Side-chain choices for an antibody Fv against a Hyphomicrobiales methyltransferase

This site on an S-adenosyl-L-methionine methyltransferase from Hyphomicrobiales mixes nonpolar and charged groups at close quarters. Leucines and phenylalanines lie among arginines and aspartates across loops, strands and helices, so a binder has to cover greasy surface without burying charges that have no partner. Every structure and binding outcome described here comes from computational prediction, and none has been measured.

The target sequence is: MSRLDSFIRRMSAQRDLLDHAAGLVDGVAGPVIELGLGSGRTYDHLKARLPGREVFVFDTLFSTVAIDQLPDREHMVLGDIRDTLPFCLPRIKLPAALLHNDIGAGDDTVNAATEAWLAPIVPGLMAPGGLVVTSFTMDLPGYELLDVPASIPAGRYYLYRAPV

The starting Fv is: VH: EVQLVESGGGLVQPGGSLRLSCAASGFTFRLSVMNWVRQAPGKGLEWVGQIRSIFSGYTTHYAESVKGRFTISRDDSKNSLYLQMNSLKTEDTAVYYCARQDPLYPGLLYWGQGTTVTVSS VL: DIVMTQTPLSLSVTPGQPASISCKSSQSLLNIYGYNLLNWVLQKPGQSPQRLIYEASYRDSGVPDRFSGSGSGTDFTLKISRVEAEDVGVYYCMQVSLPYTFGQGTKLEIK

A model of the two together, with the target as the first chain:
């Protein structure tokens, strides 16, 4: 498998999961939270697939990645996510229908450290029946771990549903 | 309804120590990044330092002018912020404000009333 | 540390007239997202500081619309379209990339 083939498979899996979540979130009121902008690729896709929903992006004050798709200021929450995310409800106006955690790394130790502070914040932000899409497991008490599309390799991405 | 109330100011000799407190209410203190800012008599504002929340492991940052002499701490169970000032100099004479960092729009949104520290022989 | 330089250091303004305060930074305050990391802060006589403007141009809640911020990169301006008696005090620009630094302040008085 070439590096190009590997990249296409990862992006297709991410797109397929986001498309699946977009279908499941129908009927759940609320905006979308996107953790991590990167180049804006997933932000662009979420806007396209959920055109009636506001998408709020959370990222640090500084980035080394060239940005192709930048949210307007009203939808860009600047700062360390540990400082901003716990207080975001007044900014996003409603509990989130969908949260996409796009800050995962390729290192399980780094991801475990991120999970340790991120997982306690998430439940307070989610609408009943809302969805969490993430690249690493999260300890979310009372949440249901859902199956992901068959095109997604086991252990690559995870989908959780908040209790109703 | 956000309130920040500083205390512990007073007169102290050069080389002495003093501990300031800031009592917080009306917001979730344990989740908030907290700052100290000072203002010498007749002078402008100077940022002193900050302490982050438990989510960042209570990491601290200091202005160069106070580094090694001042220590910021907090007690989340008491909704209290502290500034331990050691090896005080006459240049540390100021009104000291505690300030809550705006979690959504970078900067300092809520400020206390201040407490006065005078360092003089 | 980023040095913030305000001009003028003192203003005396007739009520109803405009006022303008300049702030220059020693380094660009524009982040890669296109937002300027600059606040404007007012300290009224005998009071604690209060933020007026964040990110160079956005007013905080409750700030009258006669206040406006503009500029980008290294050059910023605070304008008051019609100065009122309650506007007296010292205005500071503040950059909010650690370590935080303030301008020297501009004292606004009514004549």
């Amino acid at each position: 498998m070439s590096r190009l083939d590997s990249f296409i498979r990862r992006m297709s899996a991410q797109r397929d999961l986001l498309d699946h979540a977009a279908g499941l979130v129908d009927g759940v009121a609320g905006p979308v939270i996107e953790l991590g902008l990167g180049s804006g690729r997933t932000y662009d896709h979420l806007k396209a697939r959920l055109p009636g929903r506001e998408v709020f992006v959370f990222d640090t004050l500084f980035s080394t990645v060239a940005i192709d798709q930048l949210p307007d200021r009203e939808h860009m929450v600047l700062g360390d996510i540990r400082d901003t995310l716990p207080f975001c409800l007044p900014r996003i106006k409603l509990p989130a229908a969908l949260l996409h955690n796009d800050i995962g790394a390729g290192d399980d130790t780094v991801n475990a450290a991120t999970e340790a502070w991120l997982a306690p914040i998430v439940p307070g932000l989610m609408a009943p029946g809302g969805l969490v899409v993430t690249s690493f497991t999260m300890d979310l008490p009372g949440y249901e771990l859902l199956d992901v599309p068959a095109s997604i390799p086991a252990g690559r991405y995870y989908l959780y549903r908040a209790p109703v | 309804e956000v309130q920040l109330v500083e205390s512990g100011g007073g007169l102290v000799q050069p080389g002495g120590s003093l501990r300031l407190s800031c009592a917080a209410s009306g917001f979730t203190f344990r989740l908030s990044v907290m700052n100290w800012v000072r203002q010498a008599p007749g002078k402008g504002l100077e940022w002193v330092g900050q302490i982050r929340s438990i989510f960042s492991g209570y990491t601290t940052h200091y202005a160069e002018s106070v580094k090694g002499r001042f220590t910021i701490s907090r007690d989340d169970s008491k909704n209290s912020l502290y500034l331990q000032m050691n090896s005080l100099k006459t240049e540390d004479t100021a009104v000291y404000y505690c300030a809550r960092q705006d979690p959504l729009y970078p900067g300092l949104l809520y400020w206390g009333q201040g407490t006065t520290v005078t360092v003089s022989s | 540390d980023i040095v913030m330089t305000q001009t003028p250091l003192s203003l005396s303004v007739t009520p109803g007239q405009p006022a303008s305060i300049s702030c220059k930074s020693s380094q660009s305050l524009l982040n890669i997202y296109g937002y300027n990391l600059l606040n404007w802060v007012l300290q009224k006589p005998g009071q604690s500081p209060q933020r007026l403007i964040y990110e160079a141009s956005y007013r905080d809640s409750g700030v009258p619309d006669r206040f406006s911020g503009s500029g980008s990169g290294t050059d910023f301006t605070l304008k008051i379209s019609r100065v009122e008696a309650e506007d007296v005090g010292v205005y500071y620009c503040m950059q909010v990339s650690l370590p935080y630094t303030f301008g020297q302040g501009t004292k606004l008085e009514i004549k």

Antibody residues carry HC for the heavy chain or LC for the light chain, and residues without a prefix belong to the target. Numbering runs sequentially along each chain and follows no antibody scheme. Each trial is made on the template, meaning the best design so far, and is compared with it.

Trial 1 makes LC N31M in CDR-L1, where the asparagine only grazes L61 and L78. Predicted binding is essentially unchanged, and the starting design remains the template. The methionine rests against L61 and F62, but LC Y33 loses its contact with L61 and its hydrogen bond to the T60 backbone, and LC Y35 leaves M76. The gains and losses plausibly cancel.

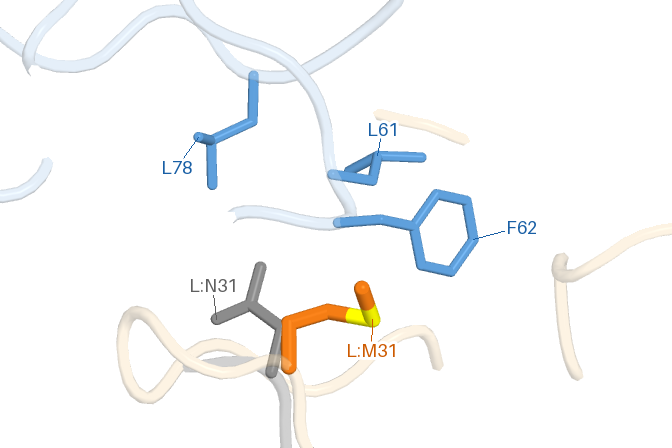
LC N31M beside L61, F62 and L78, with the old side chain in gray, the new one in orange and target residues in blue. In every panel, a dashed line is a polar contact in that particular model; the text follows the consensus of the predictions, so the two can differ.

Trial 2 tests HC P106Y, replacing a CDR-H3 proline in light contact with L61 and L78. Predicted binding is greatly reduced, and the mutation is dropped. The complex cannot be modelled with confidence, so there are no new contacts to interpret. The proline may hold the loop in shape, or there may be no room for an aromatic ring.

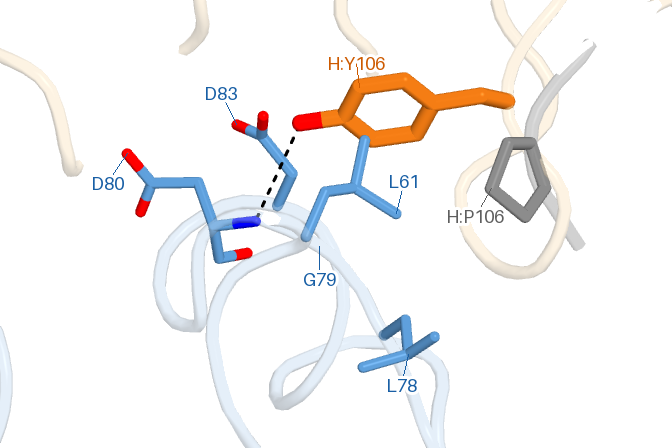
HC P106Y with target residues L61, L78, G79, D80 and D83.

Trial 3 introduces LC I32S in CDR-L1, where the isoleucine leans on S63. Predicted binding is greatly improved, and this variant becomes the template. The serine keeps that contact, adds a hydrogen bond to the S63 backbone and touches F62. LC N31 and LC Y33 also come against F62, and HC P106 against L61. A small hydroxyl side chain probably suits exposed backbone better than a branched hydrocarbon does, and it may let the surrounding loops settle closer.

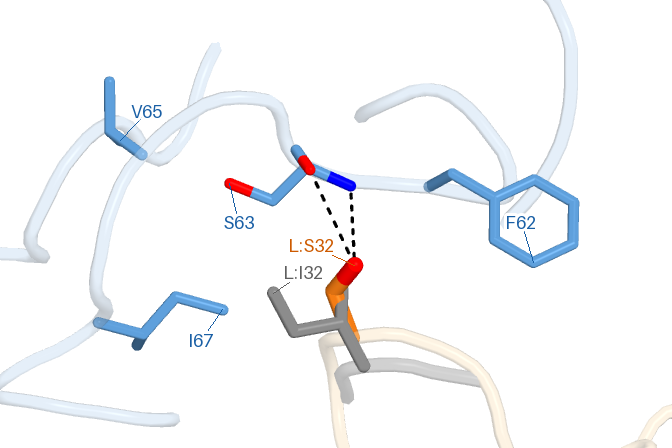
LC I32S alongside F62, S63, V65 and I67 of the target.

Trial 4 combines HC R100N and HC L104I in CDR-H3. The arginine only brushes F87, while the leucine lies against R91. The pair leaves predicted binding reduced, and neither is kept. HC I104 still meets R91, and HC N100 has no consistent partner on the target. HC L31 gains P86, but HC F55 loses W117, LC S32 loses F62, and LC Y35 loses its hydrogen bond to the R73 backbone. These scattered changes suggest a shift in how the Fv sits, which cannot be assigned to either mutation alone.

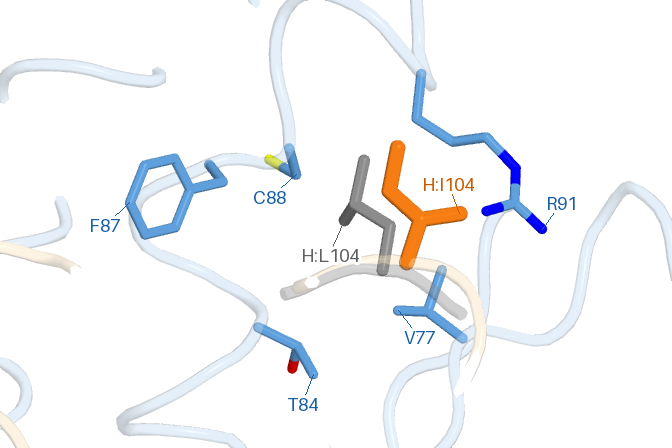
HC L104I with T84, F87, C88 and R91 of the target.

Trial 5 makes HC L104D by itself, changing the same leucine next to R91. Predicted binding is about unchanged, so the template stands. The aspartate stays against R91 and adds a salt bridge and a backbone hydrogen bond to it. HC L31 gains P86, while LC S32 and LC S97 lose F62. The charge pair may only just repay those losses and the cost of taking a carboxylate partly out of water.

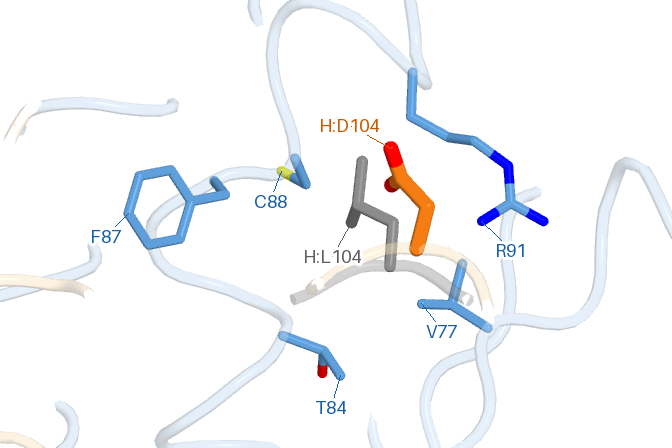
HC L104D shown with target residues T84, F87, C88 and R91.

Trial 6 pairs HC F55V in CDR-H2 with LC Y35I in CDR-L1. The phenylalanine touches R82, P86, W117 and I121, and the tyrosine lies on R73 and L78 with a hydrogen bond to the R73 backbone. Predicted binding is improved, and both mutations enter the template. The valine retains only R82 and W117, and the isoleucine keeps R73 and L78 without the hydrogen bond. Elsewhere, HC T28 gains F87 and HC L104 forms a backbone hydrogen bond to R91, while HC Y105 leaves R73 and LC S32 leaves F62. The local contacts do not explain the gain. Smaller side chains may allow a better overall fit, but neither mutation can be credited separately.

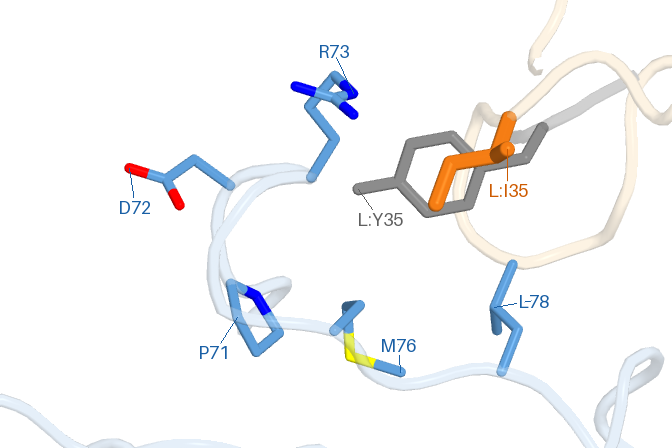
LC Y35I near target residues R73, M76 and L78.

Trial 7 turns to CDR-H1 with HC V33A, where the valine sits against D83. Here predicted binding is reduced, and the valine stays. Alanine scarcely reaches D83, and no other contact changes. The valine's methyl groups probably fill space beside this aspartate that alanine leaves open.

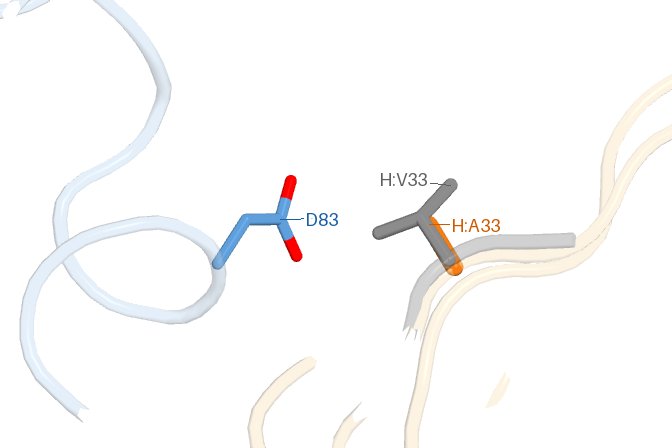
HC V33A and the target's D83.

Trial 8 makes LC Y33I. This CDR-L1 tyrosine lies in a largely nonpolar pocket formed by the target's L37, D59, L61, F62, S63, I67, L70, M76 and L78, and it hydrogen bonds to D59. Predicted binding is sharply reduced, and the template keeps its tyrosine. Isoleucine reaches only F62, L70, M76 and L78 and offers D59 no partner. HC P106 also loses L61, and HC L104 gives up its hydrogen bond to R91 while gaining T84. The pocket appears to need a long ring with a polar tip, although this trial cannot separate the ring's contribution from the hydroxyl's.

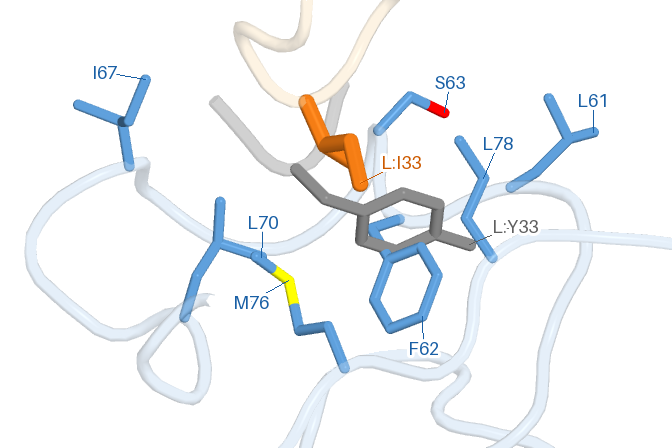
LC Y33I among L61, F62, S63, I67, L70, M76 and L78 of the target.

Trial 9 joins HC R100Y in CDR-H3 to LC L37N in CDR-L1. The arginine makes glancing contact with F87, and the leucine covers L61 and F62. With both changed, predicted binding is greatly reduced, and the pair is set aside. The tyrosine also only skims F87, while the asparagine keeps L61 and loses F62. HC T28 leaves F87, HC L104 loses its hydrogen bond to R91, and LC Y33 trades L61 for a hydrogen bond to the T60 backbone. An amide on a greasy patch is a plausible cause, but the heavy-chain mutation may also contribute.

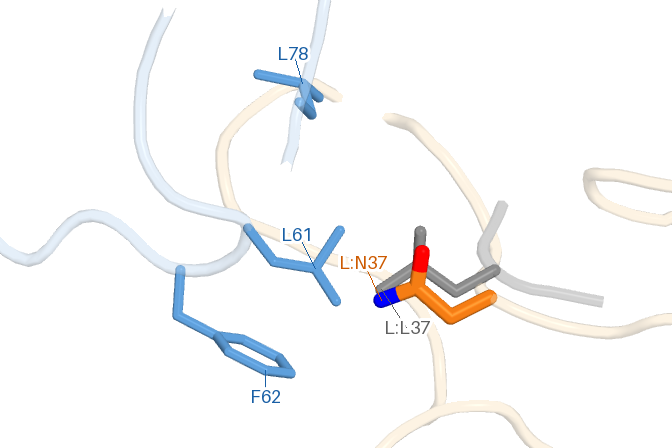
LC L37N with target residues L61, F62 and L78.

Trial 10 tests HC T28Y, at a CDR-H1 threonine that rests on F87. Predicted binding is reduced, so the threonine is retained. The tyrosine touches F87 too, and the other contacts are the same. The larger ring finds no additional partner, but the contacts give no clear reason for the decline.

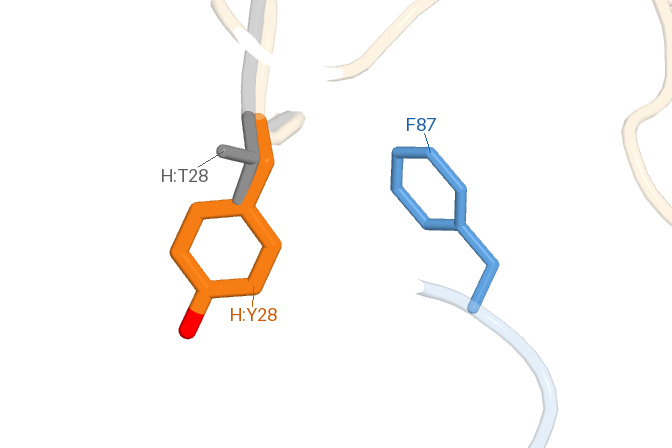
HC T28Y next to the target's F87.

Trial 11 makes LC L37E alone, at the leucine that covers L61 and F62. The result is greatly reduced predicted binding, and the leucine stays. Glutamate holds only L61. LC N31 loses F62 and its hydrogen bond to the L61 backbone, resting against L61 instead. HC P106 leaves L61, and LC Y33 gains a hydrogen bond to the T60 backbone. Both polar replacements at LC position 37 lose F62, which suggests that this patch needs a hydrocarbon partner and that LC L37N could account for much of the loss in trial 9.

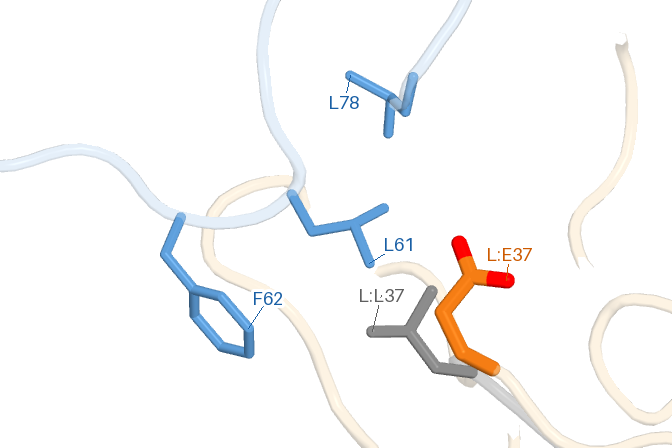
LC L37E beside L61, F62 and L78 of the target.

Trial 12 introduces HC V55G in CDR-H2, where the valine touches R82 and W117. Predicted binding is roughly unchanged, and the template is kept. Glycine gives up both packing contacts but makes a backbone hydrogen bond to R82. That bond may offset what seems to be a modest contribution from the valine.

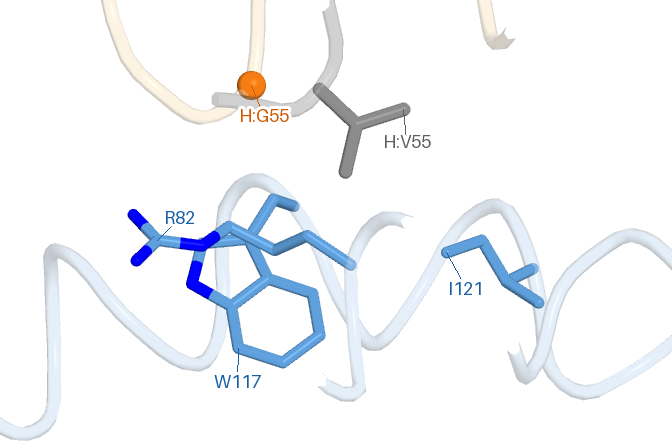
HC V55G with target residues R82, W117 and I121.

Trial 13 makes HC V55L, again replacing the valine that meets R82 and W117. Predicted binding is improved, and the leucine joins the template. It keeps both contacts and extends to I121 with no changes elsewhere, so the added nonpolar reach is the likely benefit. The original phenylalanine also reaches I121, but it is never compared with leucine in an otherwise identical design.

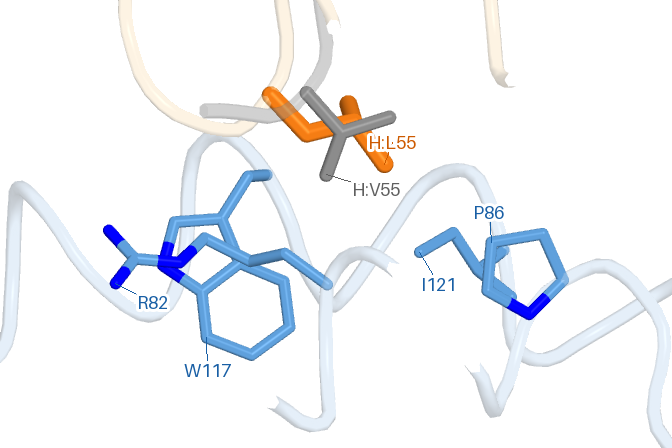
HC V55L alongside R82, W117 and I121 of the target.

Trial 14 tests HC P103F, at a CDR-H3 proline lying against F87. Predicted binding is strongly reduced, and the proline remains. The phenylalanine still touches F87, but HC Y105 loses its hydrogen bond to R91, HC P106 loses L78 and LC S97 loses F62. New contacts form between HC L104 and R91 and between HC Y105 and R73. The pattern suggests a rearranged CDR-H3, caused by either the added bulk or the loss of proline's backbone restraint.

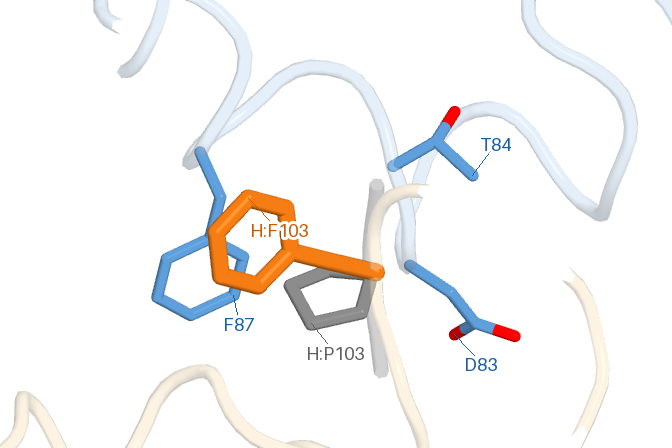
HC P103F near target residues D83, T84 and F87.

The best design overall is the template from trial 13. It differs from the start by HC F55L, LC I32S and LC Y35I, its predicted binding is greatly improved over the start, and its interface is modelled with confidence.

Its sequence is: VH: EVQLVESGGGLVQPGGSLRLSCAASGFTFRLSVMNWVRQAPGKGLEWVGQIRSILSGYTTHYAESVKGRFTISRDDSKNSLYLQMNSLKTEDTAVYYCARQDPLYPGLLYWGQGTTVTVSS VL: DIVMTQTPLSLSVTPGQPASISCKSSQSLLNSYGINLLNWVLQKPGQSPQRLIYEASYRDSGVPDRFSGSGSGTDFTLKISRVEAEDVGVYYCMQVSLPYTFGQGTKLEIK

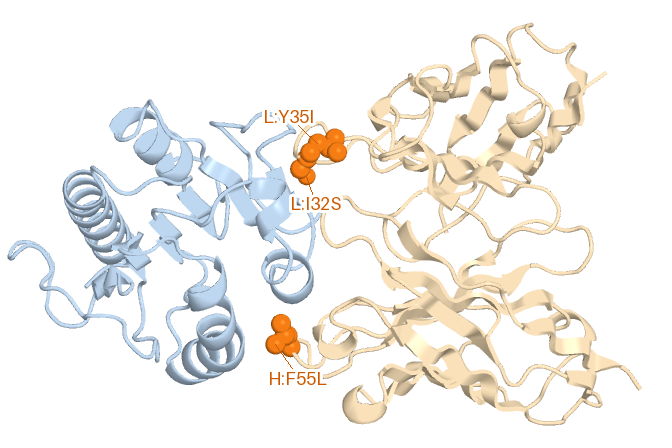
The whole final complex, with the target in pale blue, the binder in pale orange and the side chains that differ from the start as orange spheres.

The predictions favor a binder anchored by CDR-L1, with LC Y33 filling the pocket and hydrogen bonding to D59, nonpolar LC L37 covering L61 and F62, and small, polar LC S32 meeting the S63 backbone. On the heavy chain they favor HC V33 against D83, an aliphatic side chain long enough to reach I121 as HC L55 does, and the prolines HC P103 and HC P106 in CDR-H3. The best model also has salt bridges from HC R52 to D80 and D83 and from LC E55 to R73, plus a hydrogen bond from HC Y105 to R91, though no trial mutates these residues. There is some latitude at LC N31, which accepts methionine, and at HC L104, which accepts aspartate. The predictions argue against aromatic rings in place of the CDR-H3 prolines or HC T28, smaller side chains at HC V33 or LC Y33, and a charged or probably any strongly polar replacement for LC L37.